The target is a MarR family winged helix-turn-helix transcriptional regulator from Eubacteriales.

Target sequence: MLEQELHYLLMRAFHASNREVLAQVRETGLLPGQPKVLEYLDEHDGCTQKQLGEGCALDKSTITGLLTRMDQQGLVRKQTAADDRRVSLVCLTEAGRRHAAFVRQGFAAVDALAWDGIGPEERAAFLQTMQKIIANLQRNGGNSGKSNQ

Starting minibinder: SKETVRLTKEVVEELKKKGSPKEAKKWLRKYFKKRPKLKNRFRVPLKVLLDAPEEQALEAVQKFIKFLTLFVEIMQ

A model of the two together, with the target as the first chain:
């Protein structure tokens, strides 16, 4: 049964959550994919573009396109690392920080809706298990560069 | 929209005047009942606030005010 299968539940949970997040940012000018980039940068301002793509689970071409658009919108800026000109760093602008703060409140509200009727112990156990699942998949899932090529 | 931003500002200002989370929730239910488009626009954060139990209600009101304040800021 599909509802007892991990991959199916992950797909359904993501789509349900993402739909609500996008509804939160409607009319703000933010496009799909941008809220998670803003959220990641709020915690990792000045990270490399590679780190940003990995943190947001986006491939290189997708993150590049998103950042180009966000730069045009005045939400981010790119800088060359002081100690390595081949490295691009991504920072939030002041407008980017305001948008990041907004989307984080929106994400928090969607998460609160999702946790409705779920107590703190069950919540903590679920989060711990999910972190283990993610670690297992990232360590063993062929993202070593050979199997993803 | 300009109207959504104007009404959102009104909500923020009125909520700051309420002396308790119970008064804030009562006012919000009445205000949004008359304004279904605005209610739909903020459906999730409003539901989270209105469903918050008493011991969490003050924090929930403060988070709702913050969310709406940020919305107004980024829409300008």
């Amino acid at each position: 049964m599909l509802e007892q299968e991990l991959h199916y539940l992950l797909m359904r949970a993501f789509h349900a959550s993402n739909r609500e997040v996008l509804a939160q940012v409607r009319e703000t000018g933010l496009l799909p994919g941008q809220p998670k980039v803003l959220e990641y940068l709020d915690e990792h301002d000045g990270c490399t573009q590679k780190q940003l793509g990995e943190g947001c689970a986006l491939d290189k071409s997708t993150i590049t396109g998103l950042l180009t658009r966000m730069d045009q919108q005045g939400l981010v800026r790119k800088q060359t690392a002081a100690d390595d000109r081949r490295v691009s760093l991504v920072c939030l602008t002041e407008a980017g920080r305001r948008h990041a703060a907004f989307v984080r409140q929106g994400f928090a509200a969607v998460d609160a809706l999702a946790w409705d009727g779920i107590g703190p112990e069950e919540r903590a156990a679920f989060l711990q298990t999910m972190q283990k699942i993610i670690a297992n998949l990232q360590r063993n899932g062929g993202n070593s560069g050979k199997s993803n090529q | 929209s300009k109207e959504t931003v104007r009404l959102t500002k009104e909500v923020v200002e009125e909520l700051k005047k309420k002396g308790s989370p119970k008064e804030a929730k009562k006012w919000l239910r009445k205000y949004f009942k008359k304004r279904p488009k605005l209610k739909n626009r903020f459906r999730v954060p409003l539901k989270v606030l209105l469903d918050a139990p008493e011991e969490q209600a003050l924090e929930a009101v403060q988070k709702f005010i913050k969310f709406l304040t940020l919305f107004v800021e980024i829409m300008q």

Every structure and outcome here is computed, with nothing measured at the bench.

## Design 1: L70Y and M75N

We begin on binder helix 4 with L70Y and M75N. L70 rests against the target's A101 and F102, and M75 against its E27 and T28. Predicted affinity falls. The tyrosine adds target Q105 and the asparagine hydrogen-bonds to E27's backbone, but T28 loses touch with binder positions 71 and 75. Uncovering it may be the cost.

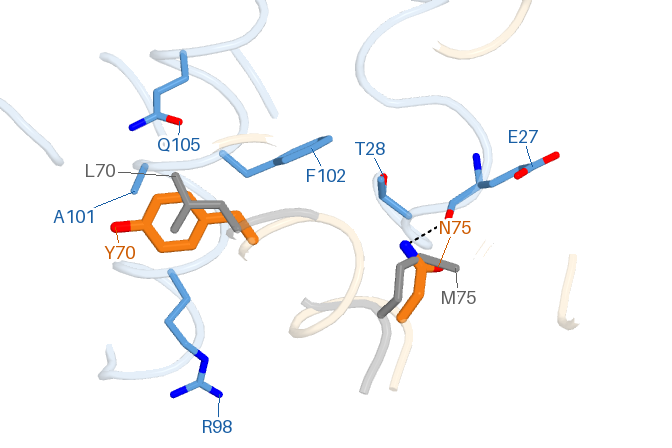
L70Y and M75N near target E27, T28 and F102, with old side chains gray, new ones orange and target residues blue. Here and below, any dashes link polar atoms that lie close in one sampled model; the text goes by what most predictions agree on, which may be fewer bonds.

## Design 2: R41Q, V44P and K47L

On binder helix 3 come R41Q, V44P and K47L. R41 forms a salt bridge with target E27 and hydrogen-bonds to the backbone of Q24 and R26, close to R26's positive charge. V44 touches target A109, V110 and L113, and K47 also meets L113.

Predicted affinity rises, making this the incumbent, our best so far. Glutamine only grazes the target, proline adds target E20, and leucine keeps L113. Binder S1 and T4 now hydrogen-bond to E27. Less charge repulsion and a greasier partner for L113 could both help, though we cannot divide the credit.

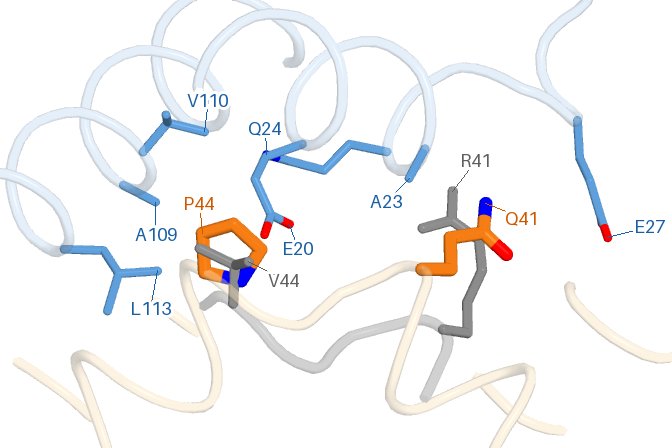
V44P and R41Q among target E20, E27, A109, V110 and L113.

## Design 3: P44W and I74Y

Next are P44W and I74Y. P44 nestles among target E20, A109, V110 and L113, and I74 among target T28, R98, H99 and F102. Predicted affinity falls sharply. The binder cannot be placed reliably, so there are no new contacts to read. Perhaps one or both rings are too bulky.

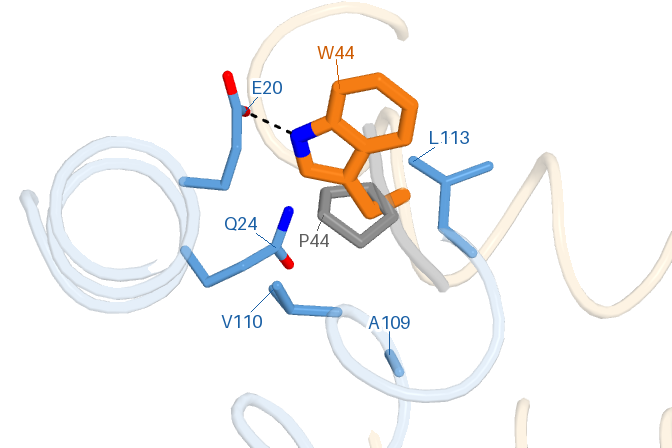
P44W with target E20, A109, V110 and L113.

## Design 4: P44Q and I74L

P44Q and I74L revisit the proline against target L113 and the isoleucine against target T28 and F102. The result is a steep fall in predicted affinity. Glutamine hydrogen-bonds to target E20 and Q24 but leaves A109 and V110, while binder L74 and M75 both lose T28. The polar bonds apparently cannot repay the lost nonpolar contact.

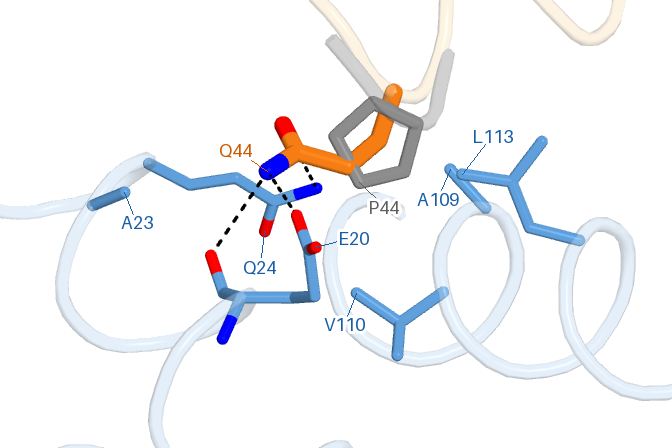
P44Q beside target E20, Q24, A109 and V110.

## Design 5: K63R and F67K

Now take K63R and F67K on helix 4. K63 skims target Q105, while F67 lies against target F102, Q105 and G106. Predicted affinity falls a long way. Arginine stays peripheral. Lysine hydrogen-bonds to target Q24 and F102's backbone but loses G106, and binder V48 leaves target A112. Putting a charge beside F102's nonpolar ring is probably expensive.

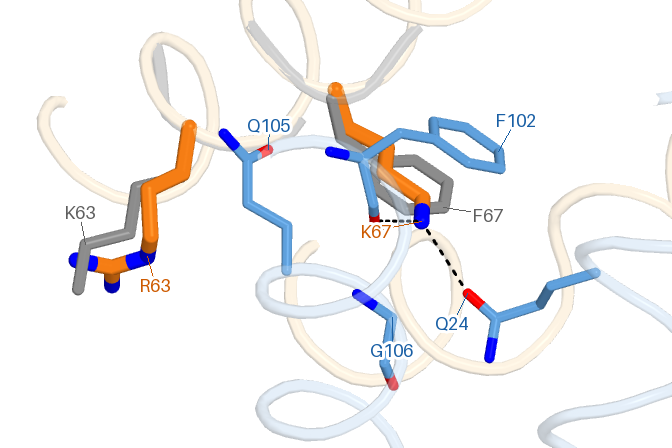
F67K and K63R near target Q24, F102, Q105 and G106.

## Design 6: T4V and M75L

T4V removes a helix 1 hydroxyl that bonds to target E27, and M75L replaces the methionine over target E27 and T28. Here predicted affinity falls. Both new residues keep their neighbors, and binder F71 gains E27, but valine's side chain cannot hydrogen-bond. That loss or leucine's branched shape could be responsible.

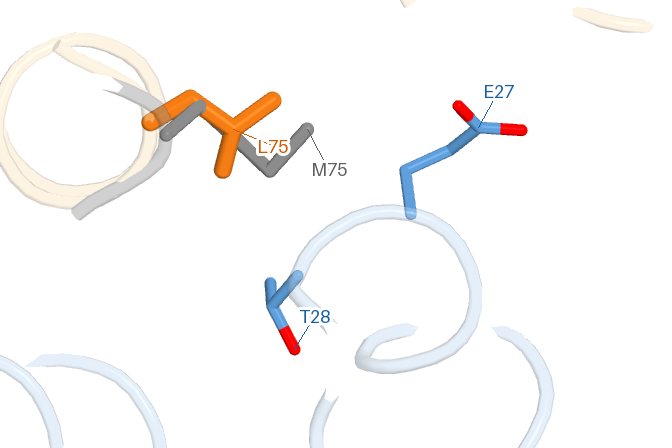
M75L beside target E27 and T28.

## Design 7: Q41T and F71V

Consider Q41T and F71V. Q41 brushes target A23, Q24 and E27, while F71 spans target T28 and F102. We see a large fall in predicted affinity. Threonine remains marginal, but valine misses T28, and contacts with target Q105, G106 and A112 are lost elsewhere. The ring may help seat the whole interface.

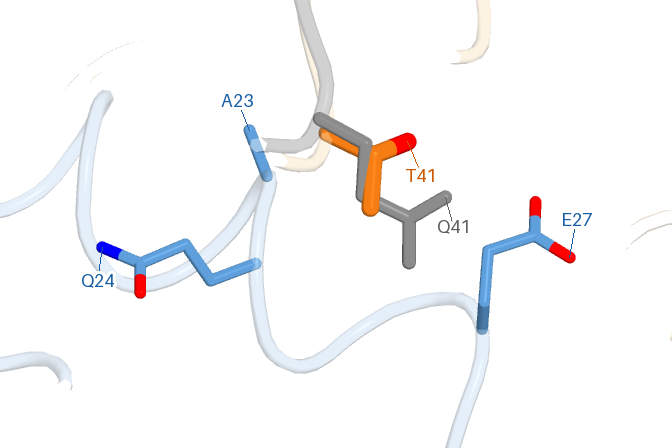
Q41T near target A23, Q24 and E27.

## Design 8: T4V and E73D

T4V returns, paired with E73D. T4 hydrogen-bonds to target E27, and E73 hardly reaches target R98. Predicted affinity holds about level, and the incumbent stays. Valine still touches E27, now joined by binder Q41 and F71, and aspartate stays at the fringe. The hydroxyl seems dispensable, which points toward M75L as the trouble in design 6.

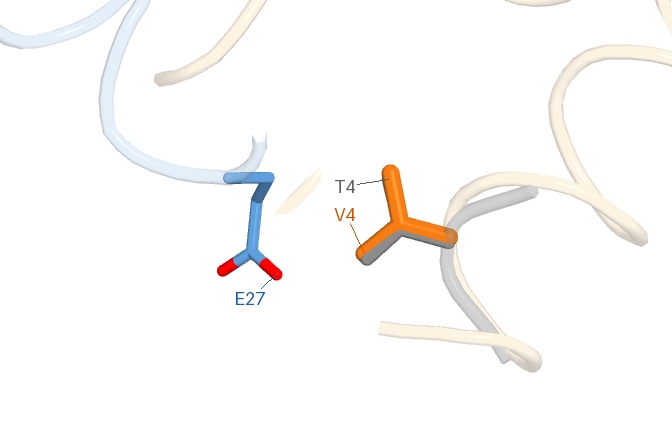
T4V beside target E27.

## Design 9: S1G and P45A

S1G alters the binder's first residue, which hydrogen-bonds to target E27 through backbone and side chain. P45A replaces a helix 3 proline lying against target A109. Predicted affinity rises, and both changes join the incumbent. Glycine keeps only the backbone bond, and alanine scarcely meets A109, so the contacts do not explain the gain. Removing the second of consecutive prolines might relax the helix.

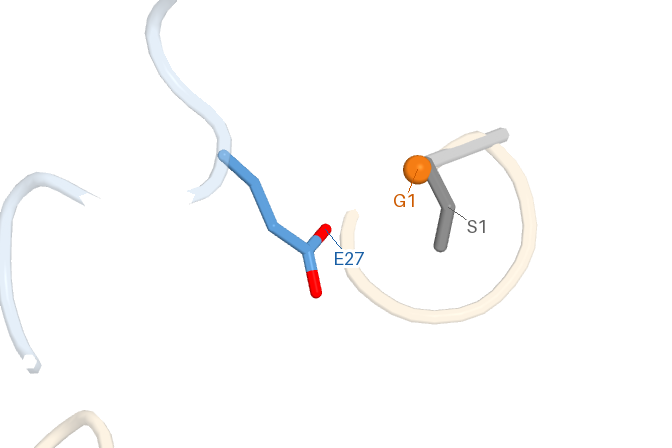
S1G next to target E27.

## Design 10: R43Q and K66I

What about R43Q and K66I? R43 makes a salt bridge to target E20, and K66 just grazes target Q105. Predicted affinity falls. Glutamine finds no lasting partner and isoleucine remains marginal. Although binder P44 gains target Q24 and V48 gains target A109, the missing charge pair probably matters more.

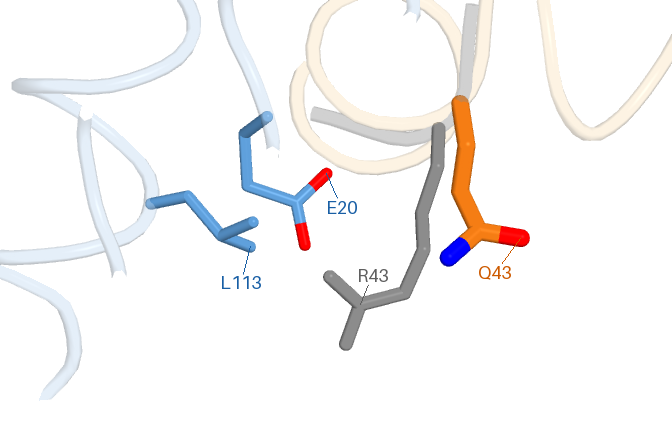
R43Q with target E20 and L113.

## Design 11: P44I and I74Q

P44I replaces the proline beside target A109 and V110, and I74Q the isoleucine between target T28 and F102. Predicted affinity falls heavily, and no trustworthy bound arrangement emerges. Crowding at binder position 44 or lost hydrophobic character at 74 is plausible, but we have no contacts to check.

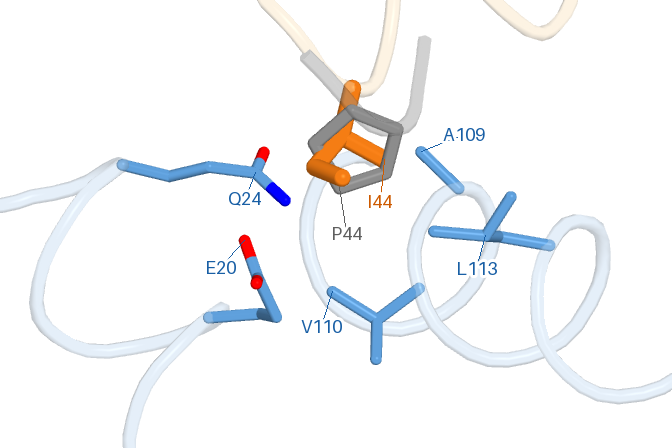
P44I with target E20, A109, V110 and L113.

## Design 12: R43Q and L47F

This design combines R43Q with L47F. R43 pairs with target E20, and L47 leans on target L113. The outcome is a fall in predicted affinity. Phenylalanine reaches target D116 as well as L113, but binder V48 loses target A112 and L113, and glutamine only brushes E20. The broken salt bridge is again a suspect, leaving the ring's own effect uncertain.

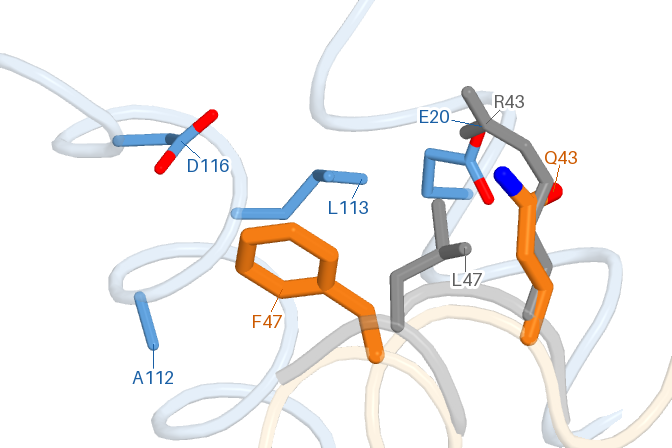
L47F and R43Q near target E20, A112, L113 and D116.

## Design 13: Q41M, R43H and I74L

Now come Q41M, R43H and I74L. Q41 hovers by target Q24 and its neighbors, R43 pairs with target E20, and I74 contacts target T28, R98, H99 and F102. Together they make predicted affinity fall. Methionine settles against Q24, leucine keeps isoleucine's partners, and histidine hydrogen-bonds to E20. A mostly neutral histidine may be a poor substitute for arginine's charge.

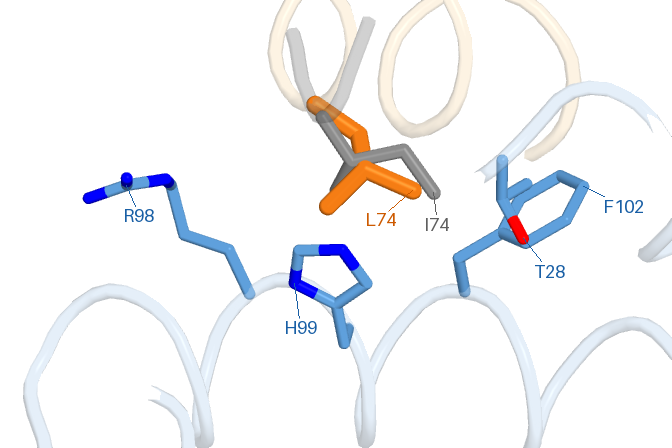
I74L among target T28, R98, H99 and F102.

## Design 14: Q41R and F71L

Q41R restores arginine where glutamine skirts target R26 and E27, and F71L removes the ring across target T28 and F102. Predicted affinity falls steeply. Arginine regains the E27 salt bridge along with its closeness to positive R26. Binder T4 loses its bond to E27, and binder L71 and M75 lose T28. Repulsion and an uncovered T28 could both contribute.

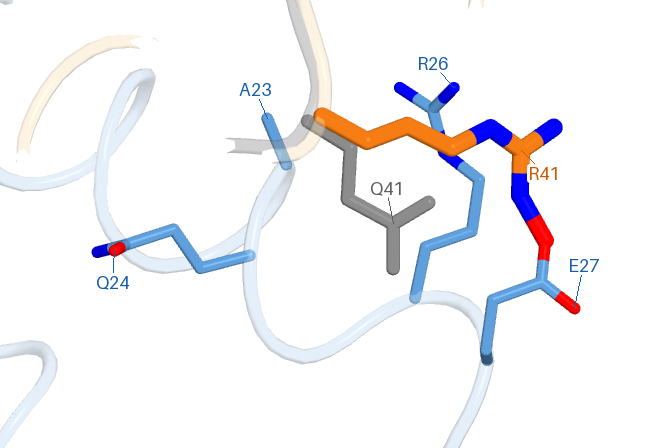
Q41R near target Q24, R26 and E27.

## Design 15: R43H, A45D and K66R

Here we have R43H, A45D and K66R. R43 holds target E20 by charge, while A45 and K66 lightly touch target A109 and Q105, respectively. The fall in predicted affinity is large. Aspartate presses on A109 and hydrogen-bonds to target Q24, histidine loses the salt bridge, and arginine has no stable partner. A charge against nonpolar A109 may compound the loss at E20.

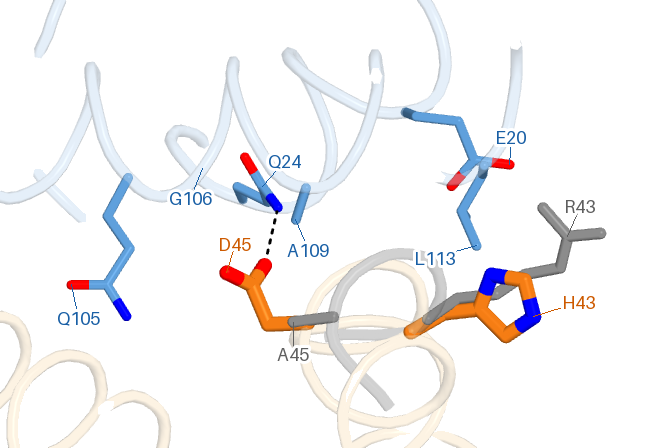
A45D and R43H with target E20, Q24, A109 and L113.

## Design 16: L70T and F71L

L70T and F71L shrink neighbors on helix 4. L70 covers target A101, F102 and Q105, and F71 covers target T28 and F102. Predicted affinity falls far below the incumbent's. Both replacements keep only F102, binder M75 slips off T28, and binder V48 leaves target L113. Thinner hydrophobic coverage is the likely cause.

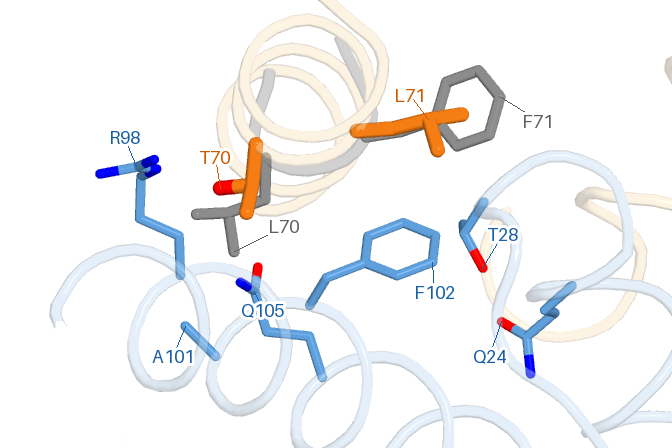
L70T and F71L near target T28, A101, F102 and Q105.

## Design 17: F67L and E73A

Take F67L and E73A, also on helix 4. F67 meets target Q24, F102, Q105 and G106, whereas E73 has no consistent target partner. Predicted affinity rises, and we have a new incumbent. Leucine keeps F102 and Q105, and alanine stays off the interface. Binder Q41 now rests against Q24, and binder R43 against target E20. The smaller leucine may let helix 3 settle, or alanine may stabilize helix 4.

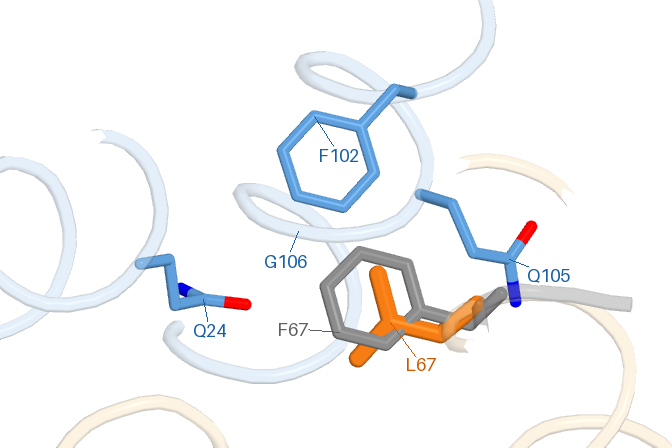
F67L among target Q24, F102, Q105 and G106.

## What this target wants

Design 17 is the best overall, with predicted affinity far above the start. It carries S1G, R41Q, V44P, P45A, K47L, F67L and E73A.

Final sequence: GKETVRLTKEVVEELKKKGSPKEAKKWLRKYFKKRPKLKNQFRPALLVLLDAPEEQALEAVQKFIKLLTLFVAIMQ

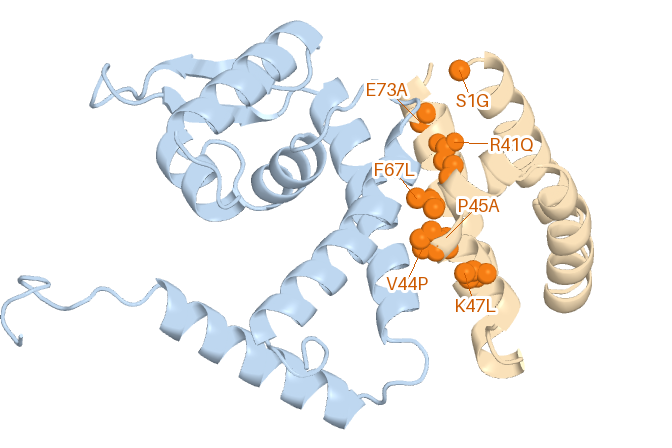
The final complex, with target pale blue, binder pale orange and side chains that differ from the start as orange spheres.

Because the changes came in groups, our lessons about single positions are inferences. The predictions favor a hydrophobic face on binder helix 4, with L67, L70, F71 and I74 around target F102, and F71, I74 and M75 over target T28. Leucine serves at 67, but 71 seems to need the ring's reach, and 75 a long, flexible chain.

On binder helix 3, they favor compact proline at 44 against target A109, V110 and L113, with small, neutral alanine at 45 and aliphatic residues at 47 and 48 beside L113. Arginine suits 43, where it pairs with target E20, and neutral glutamine suits 41 near target R26. Target E27 is held by the binder's G1 backbone, T4 and a salt bridge from K37.

The predictions disfavor larger residues at binder position 44, aspartate at 45, lysine at 67, and giving up the E20 salt bridge. They also warn against trading nonpolar coverage of target T28, A109 and V110 for extra hydrogen bonds.